Designing a nanobody against an IS110-like transposase domain

The target was a transposase IS110-like N-terminal domain-containing protein from Pseudomonadota, possibly a single domain of it: MIDITNNSKNLTLVAIDIAKKSHDALIQFANGHSVQMKIENSLQGYQRLWVECCKHPSVVRIGFEPTADYHRNVAYWFQQQGAQCHLVSSLSCARAREMLYQTWDKNDRKDTSVIMYLLNQGISRPFFDPLVHQTGLPRLC

The starting binder was a nanobody (VHH): EVQLVESGGGLVQAGESLRLSCAASGSILSAFLLGWYRQPPGKQREGVAAILLDGSLKYAESVKGRFAISKANAKNTVYLQMNSLRPEDTAVYYCKVIKGGRTYWGQGTQVTVSS

Residues are numbered sequentially along each chain, not by an antibody scheme. All structures and outcomes here were computer predictions, with no binding measured in an experiment.

On the target, the site included strand residues Leu26, Gln28, Gly32, His33, Ser34 and Gln36, and a mostly helical surface running from Leu100 to Gln121. That surface offered the aromatic rings of Tyr101, Trp104 and Tyr117, along with the charges of Asp108 and Lys110. The starting nanobody met the site mainly through its CDR1 and CDR2 loops and its framework residue Tyr37. Each variant was compared with the incumbent, the best design up to that point.

1. Swapping arginine 102 to lysine in the binder's CDR3 left the ranking about the same. Neither side chain made a steady contact with the target, so exchanging one positive residue for another probably mattered little. A hydrogen bond appeared between the backbone of binder Gly101 and target Gln121, without evident benefit. The starting design remained the incumbent.

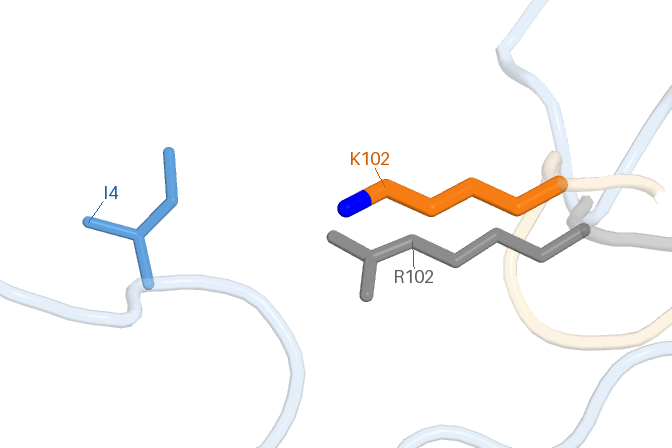
Arginine 102 to lysine, shown with target Ile4, with the old side chain in gray, the new one in orange and the target in blue. Each close-up shows one of several predicted models, with close polar atoms joined by dashes; the text goes by what most predictions agree on, which may be fewer bonds.

2. With alanine 50 changed to methionine in CDR2, the variant ranked better and became the incumbent. Alanine had touched only target Trp104, whereas methionine lay against both Trp104 and Tyr101. Its long, flexible, sulfur-containing side chain suits aromatic surfaces, and it probably filled space that a methyl group could not reach. Binder Tyr37 also gained a hydrogen bond to target Trp104, and binder Asp54 settled against target Gln36.

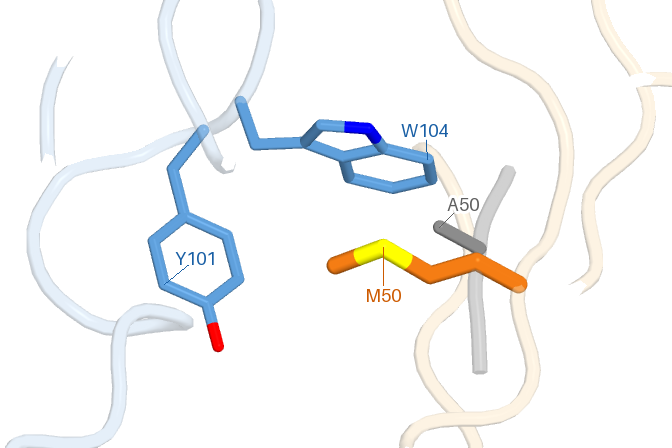
Alanine 50 to methionine, with target Tyr101 and Trp104.

3. Glycine 101 to alanine, in CDR3, made no appreciable difference and was not kept. Glycine had grazed target Tyr117 and Gln121, and alanine only brushed Asn120 and Gln121. The backbone of binder Gly100 gained a hydrogen bond to target Gln121, but binder Tyr37 lost its bond to target Trp104 and some CDR2 packing disappeared. These changes may have offset one another.

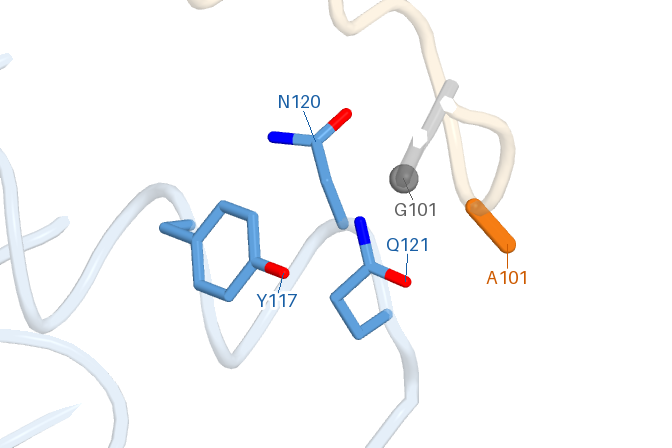
Glycine 101 to alanine, with target Tyr117, Asn120 and Gln121.

4. The swap of lysine 58 to arginine in CDR2 was predicted to destabilize the complex, so lysine stayed. Lysine had rested against target Asp108. Arginine added a salt bridge to that residue, a hydrogen bond to its backbone and packing against target Trp104, but it also brought its positive charge close to target Lys110. Repulsion may have outweighed the gains, a reminder to read a salt bridge together with its neighbors.

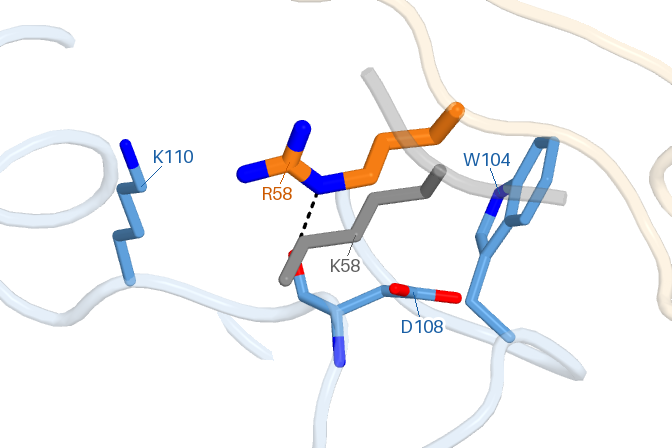
Lysine 58 to arginine, with target Trp104, Asp108 and Lys110.

5. Changing phenylalanine 32 to leucine in CDR1 gave a variant that ranked better and took over as incumbent. Both side chains met target Met116 and Tyr117, but leucine traded contact with Asn120 for Leu100 and Ser113. The smaller aliphatic group may have fitted this helical surface more comfortably than a rigid ring. Elsewhere, the backbone of binder Ser30 gained a hydrogen bond to target Gln28, and binder Leu53 left target Met116 for Gln28 and Ser34.

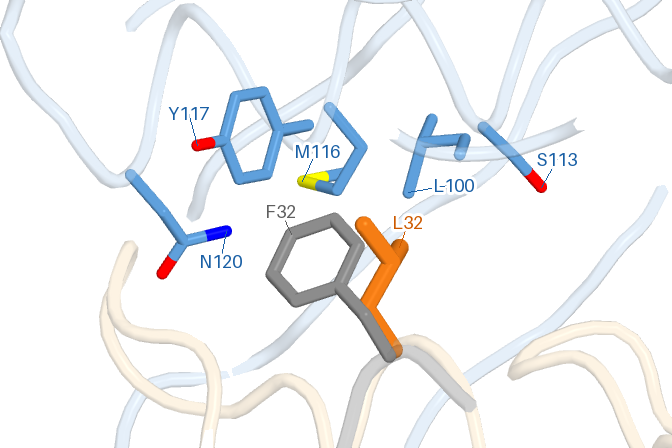
Phenylalanine 32 to leucine, with target Leu100, Ser113, Met116, Tyr117 and Asn120.

6. Methionine 50 to leucine ranked about level with the incumbent, which kept its methionine. Leucine also reached both target Tyr101 and Trp104, which probably explained why it was tolerated. The surrounding contacts shifted with little net effect: binder Asp54, for example, lost a salt bridge to target Lys110 but gained packing against target Leu26.

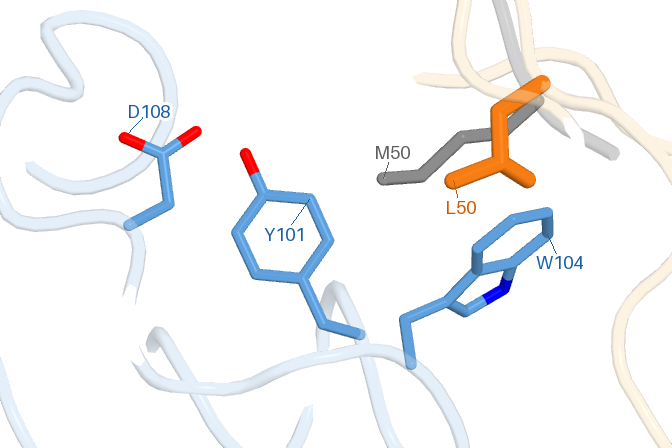
Methionine 50 to leucine, with target Tyr101, Trp104 and Asp108.

7. Leucine 53 to glutamine, in CDR2, was predicted to stabilize the complex and was carried forward. Glutamine preserved the packing against target Leu26 and Ser34, and it formed a hydrogen bond to target Gln28, which leucine had merely leaned on. A neutral amide seemed to suit this partly polar strand surface. The gain came despite some losses, including the backbone hydrogen bonds from binder position 53 to target Ser34 and from binder Ser30 to target Gln28.

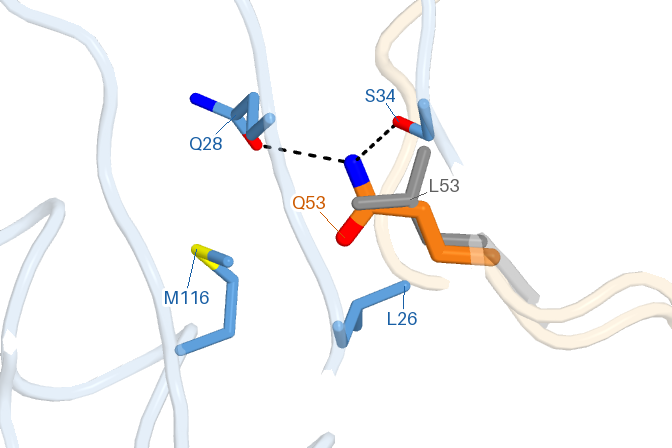
Leucine 53 to glutamine, with target Leu26, Gln28, Ser34 and Met116.

8. A variant combining leucine 29 to isoleucine, glutamine 53 to glutamate and lysine 58 to alanine ranked far worse and was dropped. It could not be placed reliably on the target, so only the old contacts offered clues. Binder Leu29 had lain against target Gly32 and His33, binder Gln53 had bonded to target Gln28, and binder Lys58 had touched target Trp104. Altered branching, a new negative charge or a shortened side chain could each have been responsible.

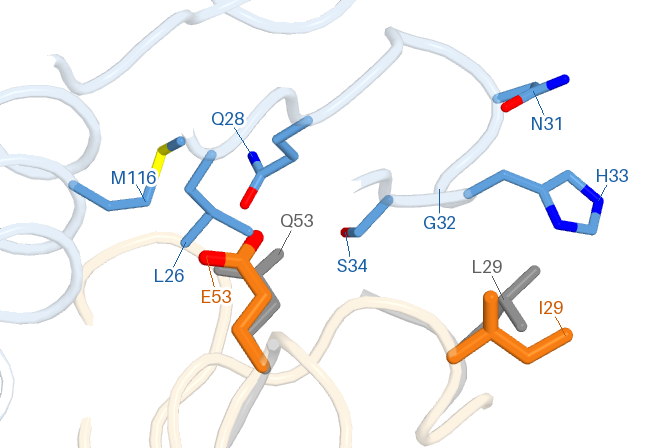
Glutamine 53 to glutamate and leucine 29 to isoleucine, laid onto the incumbent's pose, with target Leu26, Gln28, Gly32, His33 and Ser34.

9. A variant combining serine 56 to aspartate, leucine 57 to isoleucine and threonine 103 to aspartate ranked better, and all three swaps passed into the incumbent. Binder Ser56 had only skimmed target Lys110, whereas Asp56 formed a salt bridge with it. In CDR3, binder Asp103 made a hydrogen bond to target Tyr117, replacing threonine's faint contact with target Met99. Binder position 57 had no steady contact before or after. The aspartates were plausible contributors, but no swap was tested alone.

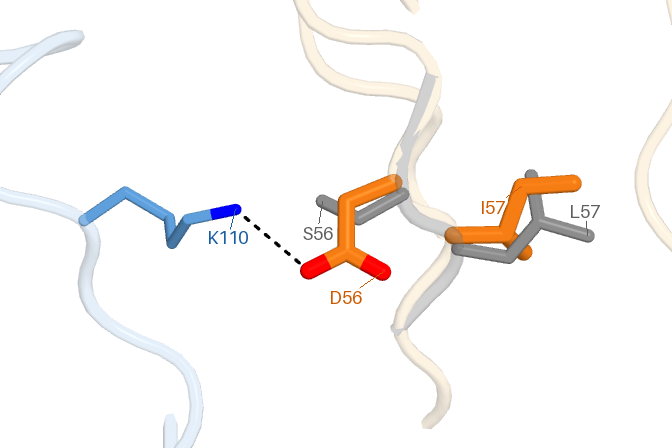
Serine 56 to aspartate and leucine 57 to isoleucine, with target Lys110.

10. Together, leucine 29 to serine, glutamine 53 to aspartate and glycine 101 to tyrosine were predicted to destabilize the complex severely, and the incumbent stood. No trustworthy pose emerged. Serine may have been too small to cover target Gly32 and His33, and aspartate may have failed to reproduce glutamine's hydrogen bonds, which by then involved target Ser34 as well as Gln28. Tyrosine added bulk where the binder's glycine backbone had bonded to target Gln121. These effects could not be separated.

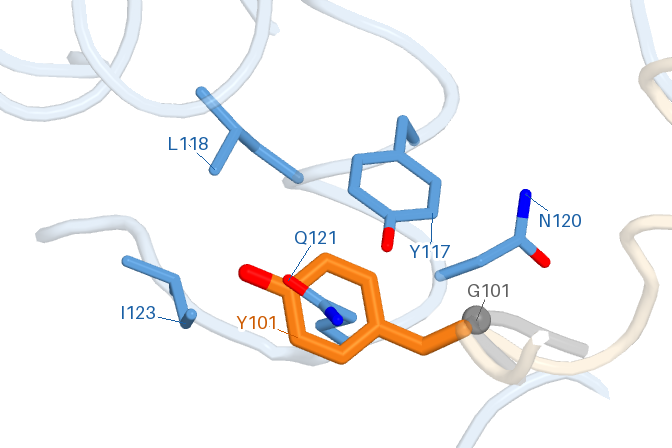
Glycine 101 to tyrosine, laid onto the incumbent's pose, with target Tyr117, Leu118, Asn120, Gln121 and Ile123.

11. With leucine 29 changed to proline, serine 30 to arginine and glycine 100 to valine, the design ranked far worse and was set aside. Proline gave up leucine's packing against target Gly32 and His33. Arginine bonded to the backbone of target Asn31 in place of serine's contact with Gly32, and valine pressed against target Asn120. Farther away, binder Leu32 lost touch with target Ser113, and binder Asp103 lost its bond to target Tyr117. Losing Leu29 was a feature shared with variants 8 and 10, which suggested, without proving, that it mattered.

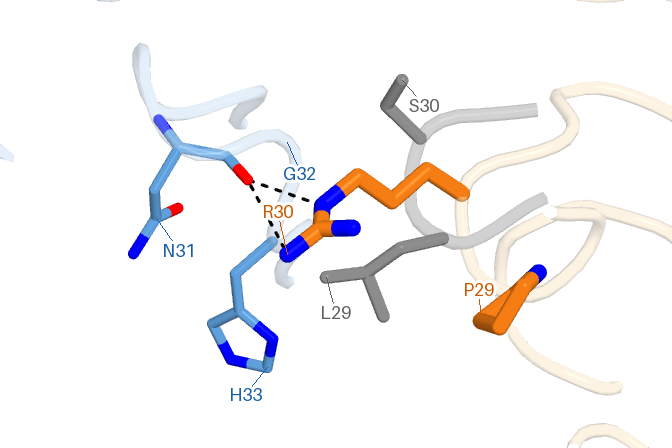
Serine 30 to arginine and leucine 29 to proline, with target Asn31, Gly32 and His33.

12. Methionine 50 to valine ranked far worse, leaving the incumbent in place. The variant had no dependable pose, so its contacts could not be read. Valine is short and branches at the beta carbon, next to the backbone, and it probably could not span target Tyr101 and Trp104 as methionine had.

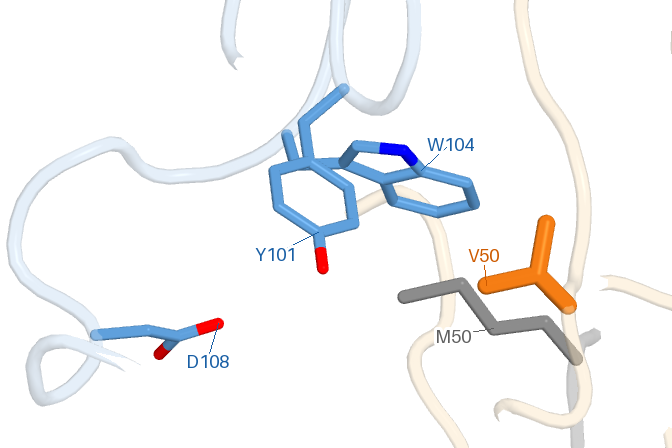
Methionine 50 to valine, with target Tyr101, Trp104 and Asp108.

13. In CDR1, leucine 33 to phenylalanine was predicted to destabilize the complex and was not adopted. Leucine had made only glancing contact with target Leu100, and phenylalanine was just as loosely engaged with Leu100 and Trp104. These contacts did not explain the decline.

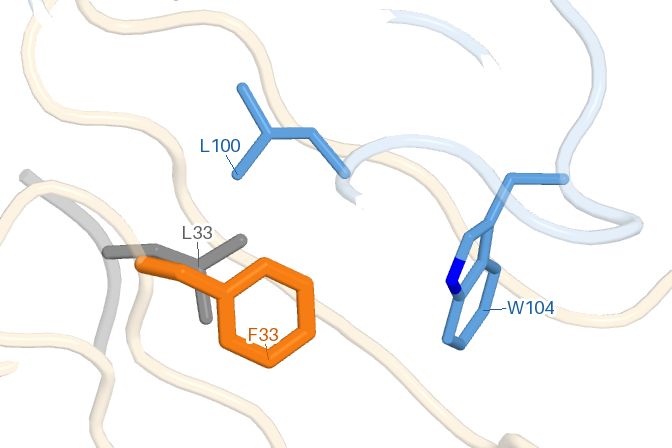
Leucine 33 to phenylalanine, with target Leu100 and Trp104.

14. Returning methionine 50 to alanine produced a variant that ranked far worse, so methionine was retained. Alanine kept contact with target Trp104 but lost Tyr101, mirroring variant 2. The framework also lost hydrogen bonds, from binder Tyr37 to target Trp104 and from the backbone of binder Gly47 to target Thr103. Methionine may therefore have helped to seat the neighboring framework as well.

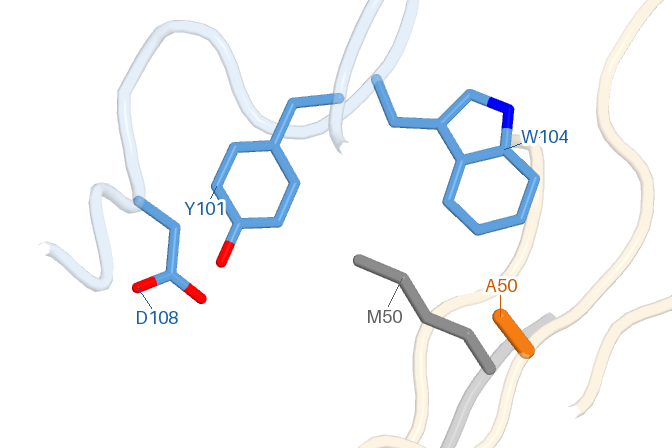
Methionine 50 to alanine, with target Tyr101, Trp104 and Asp108.

15. Methionine 50 to isoleucine was predicted to destabilize the complex greatly, and the incumbent was unchanged. Like alanine, isoleucine met target Trp104 but missed Tyr101, and binder Asp103 also lost its bond to target Tyr117. Leucine, its isomer, had reached both rings and been tolerated in an earlier incumbent. Reach and branching thus seemed to matter more here than hydrophobicity alone.

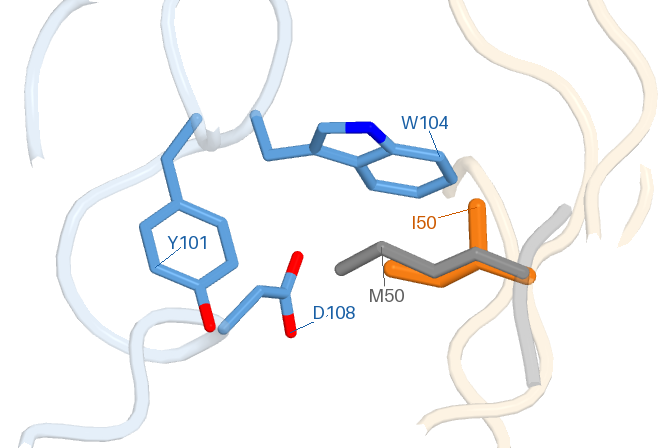
Methionine 50 to isoleucine, with target Tyr101, Trp104 and Asp108.

The best design overall was variant 9, which ranked far better than the start and had a confidently predicted interface. It differed from the start by carrying Leu32, Met50, Gln53, Asp56, Ile57 and Asp103.

Its sequence was: EVQLVESGGGLVQAGESLRLSCAASGSILSALLLGWYRQPPGKQREGVAMILQDGDIKYAESVKGRFAISKANAKNTVYLQMNSLRPEDTAVYYCKVIKGGRDYWGQGTQVTVSS

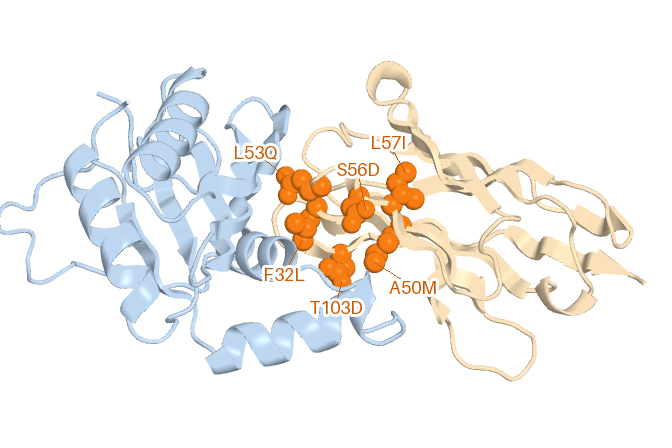
The final complex, with the target in pale blue, the binder in pale orange and the side chains that differ from the start as orange spheres.

Most clearly, the predictions favored a hydrophobic side chain at binder position 50 that reached both target Tyr101 and Trp104: methionine or leucine, rather than alanine, valine or isoleucine. They preferred leucine to phenylalanine at binder position 32, against target Met116 and Tyr117, and glutamine to leucine at position 53, where it could both pack and hydrogen bond along the target's strands.

Around these positions, the favored design matched the target's charges and polar groups. Binder Asp54 and Asp56 paired with target Lys110, and binder Lys58 with target Asp108, while binder Tyr37 and Asp103 bonded to target Trp104 and Tyr117 respectively. The individual worth of these contacts was not established. The predictions disfavored arginine at binder position 58 and phenylalanine at 33. More tentatively, because the evidence came only from combined swaps, they favored keeping binder Leu29 against target Gly32 and His33 and avoiding an acidic side chain at binder position 53.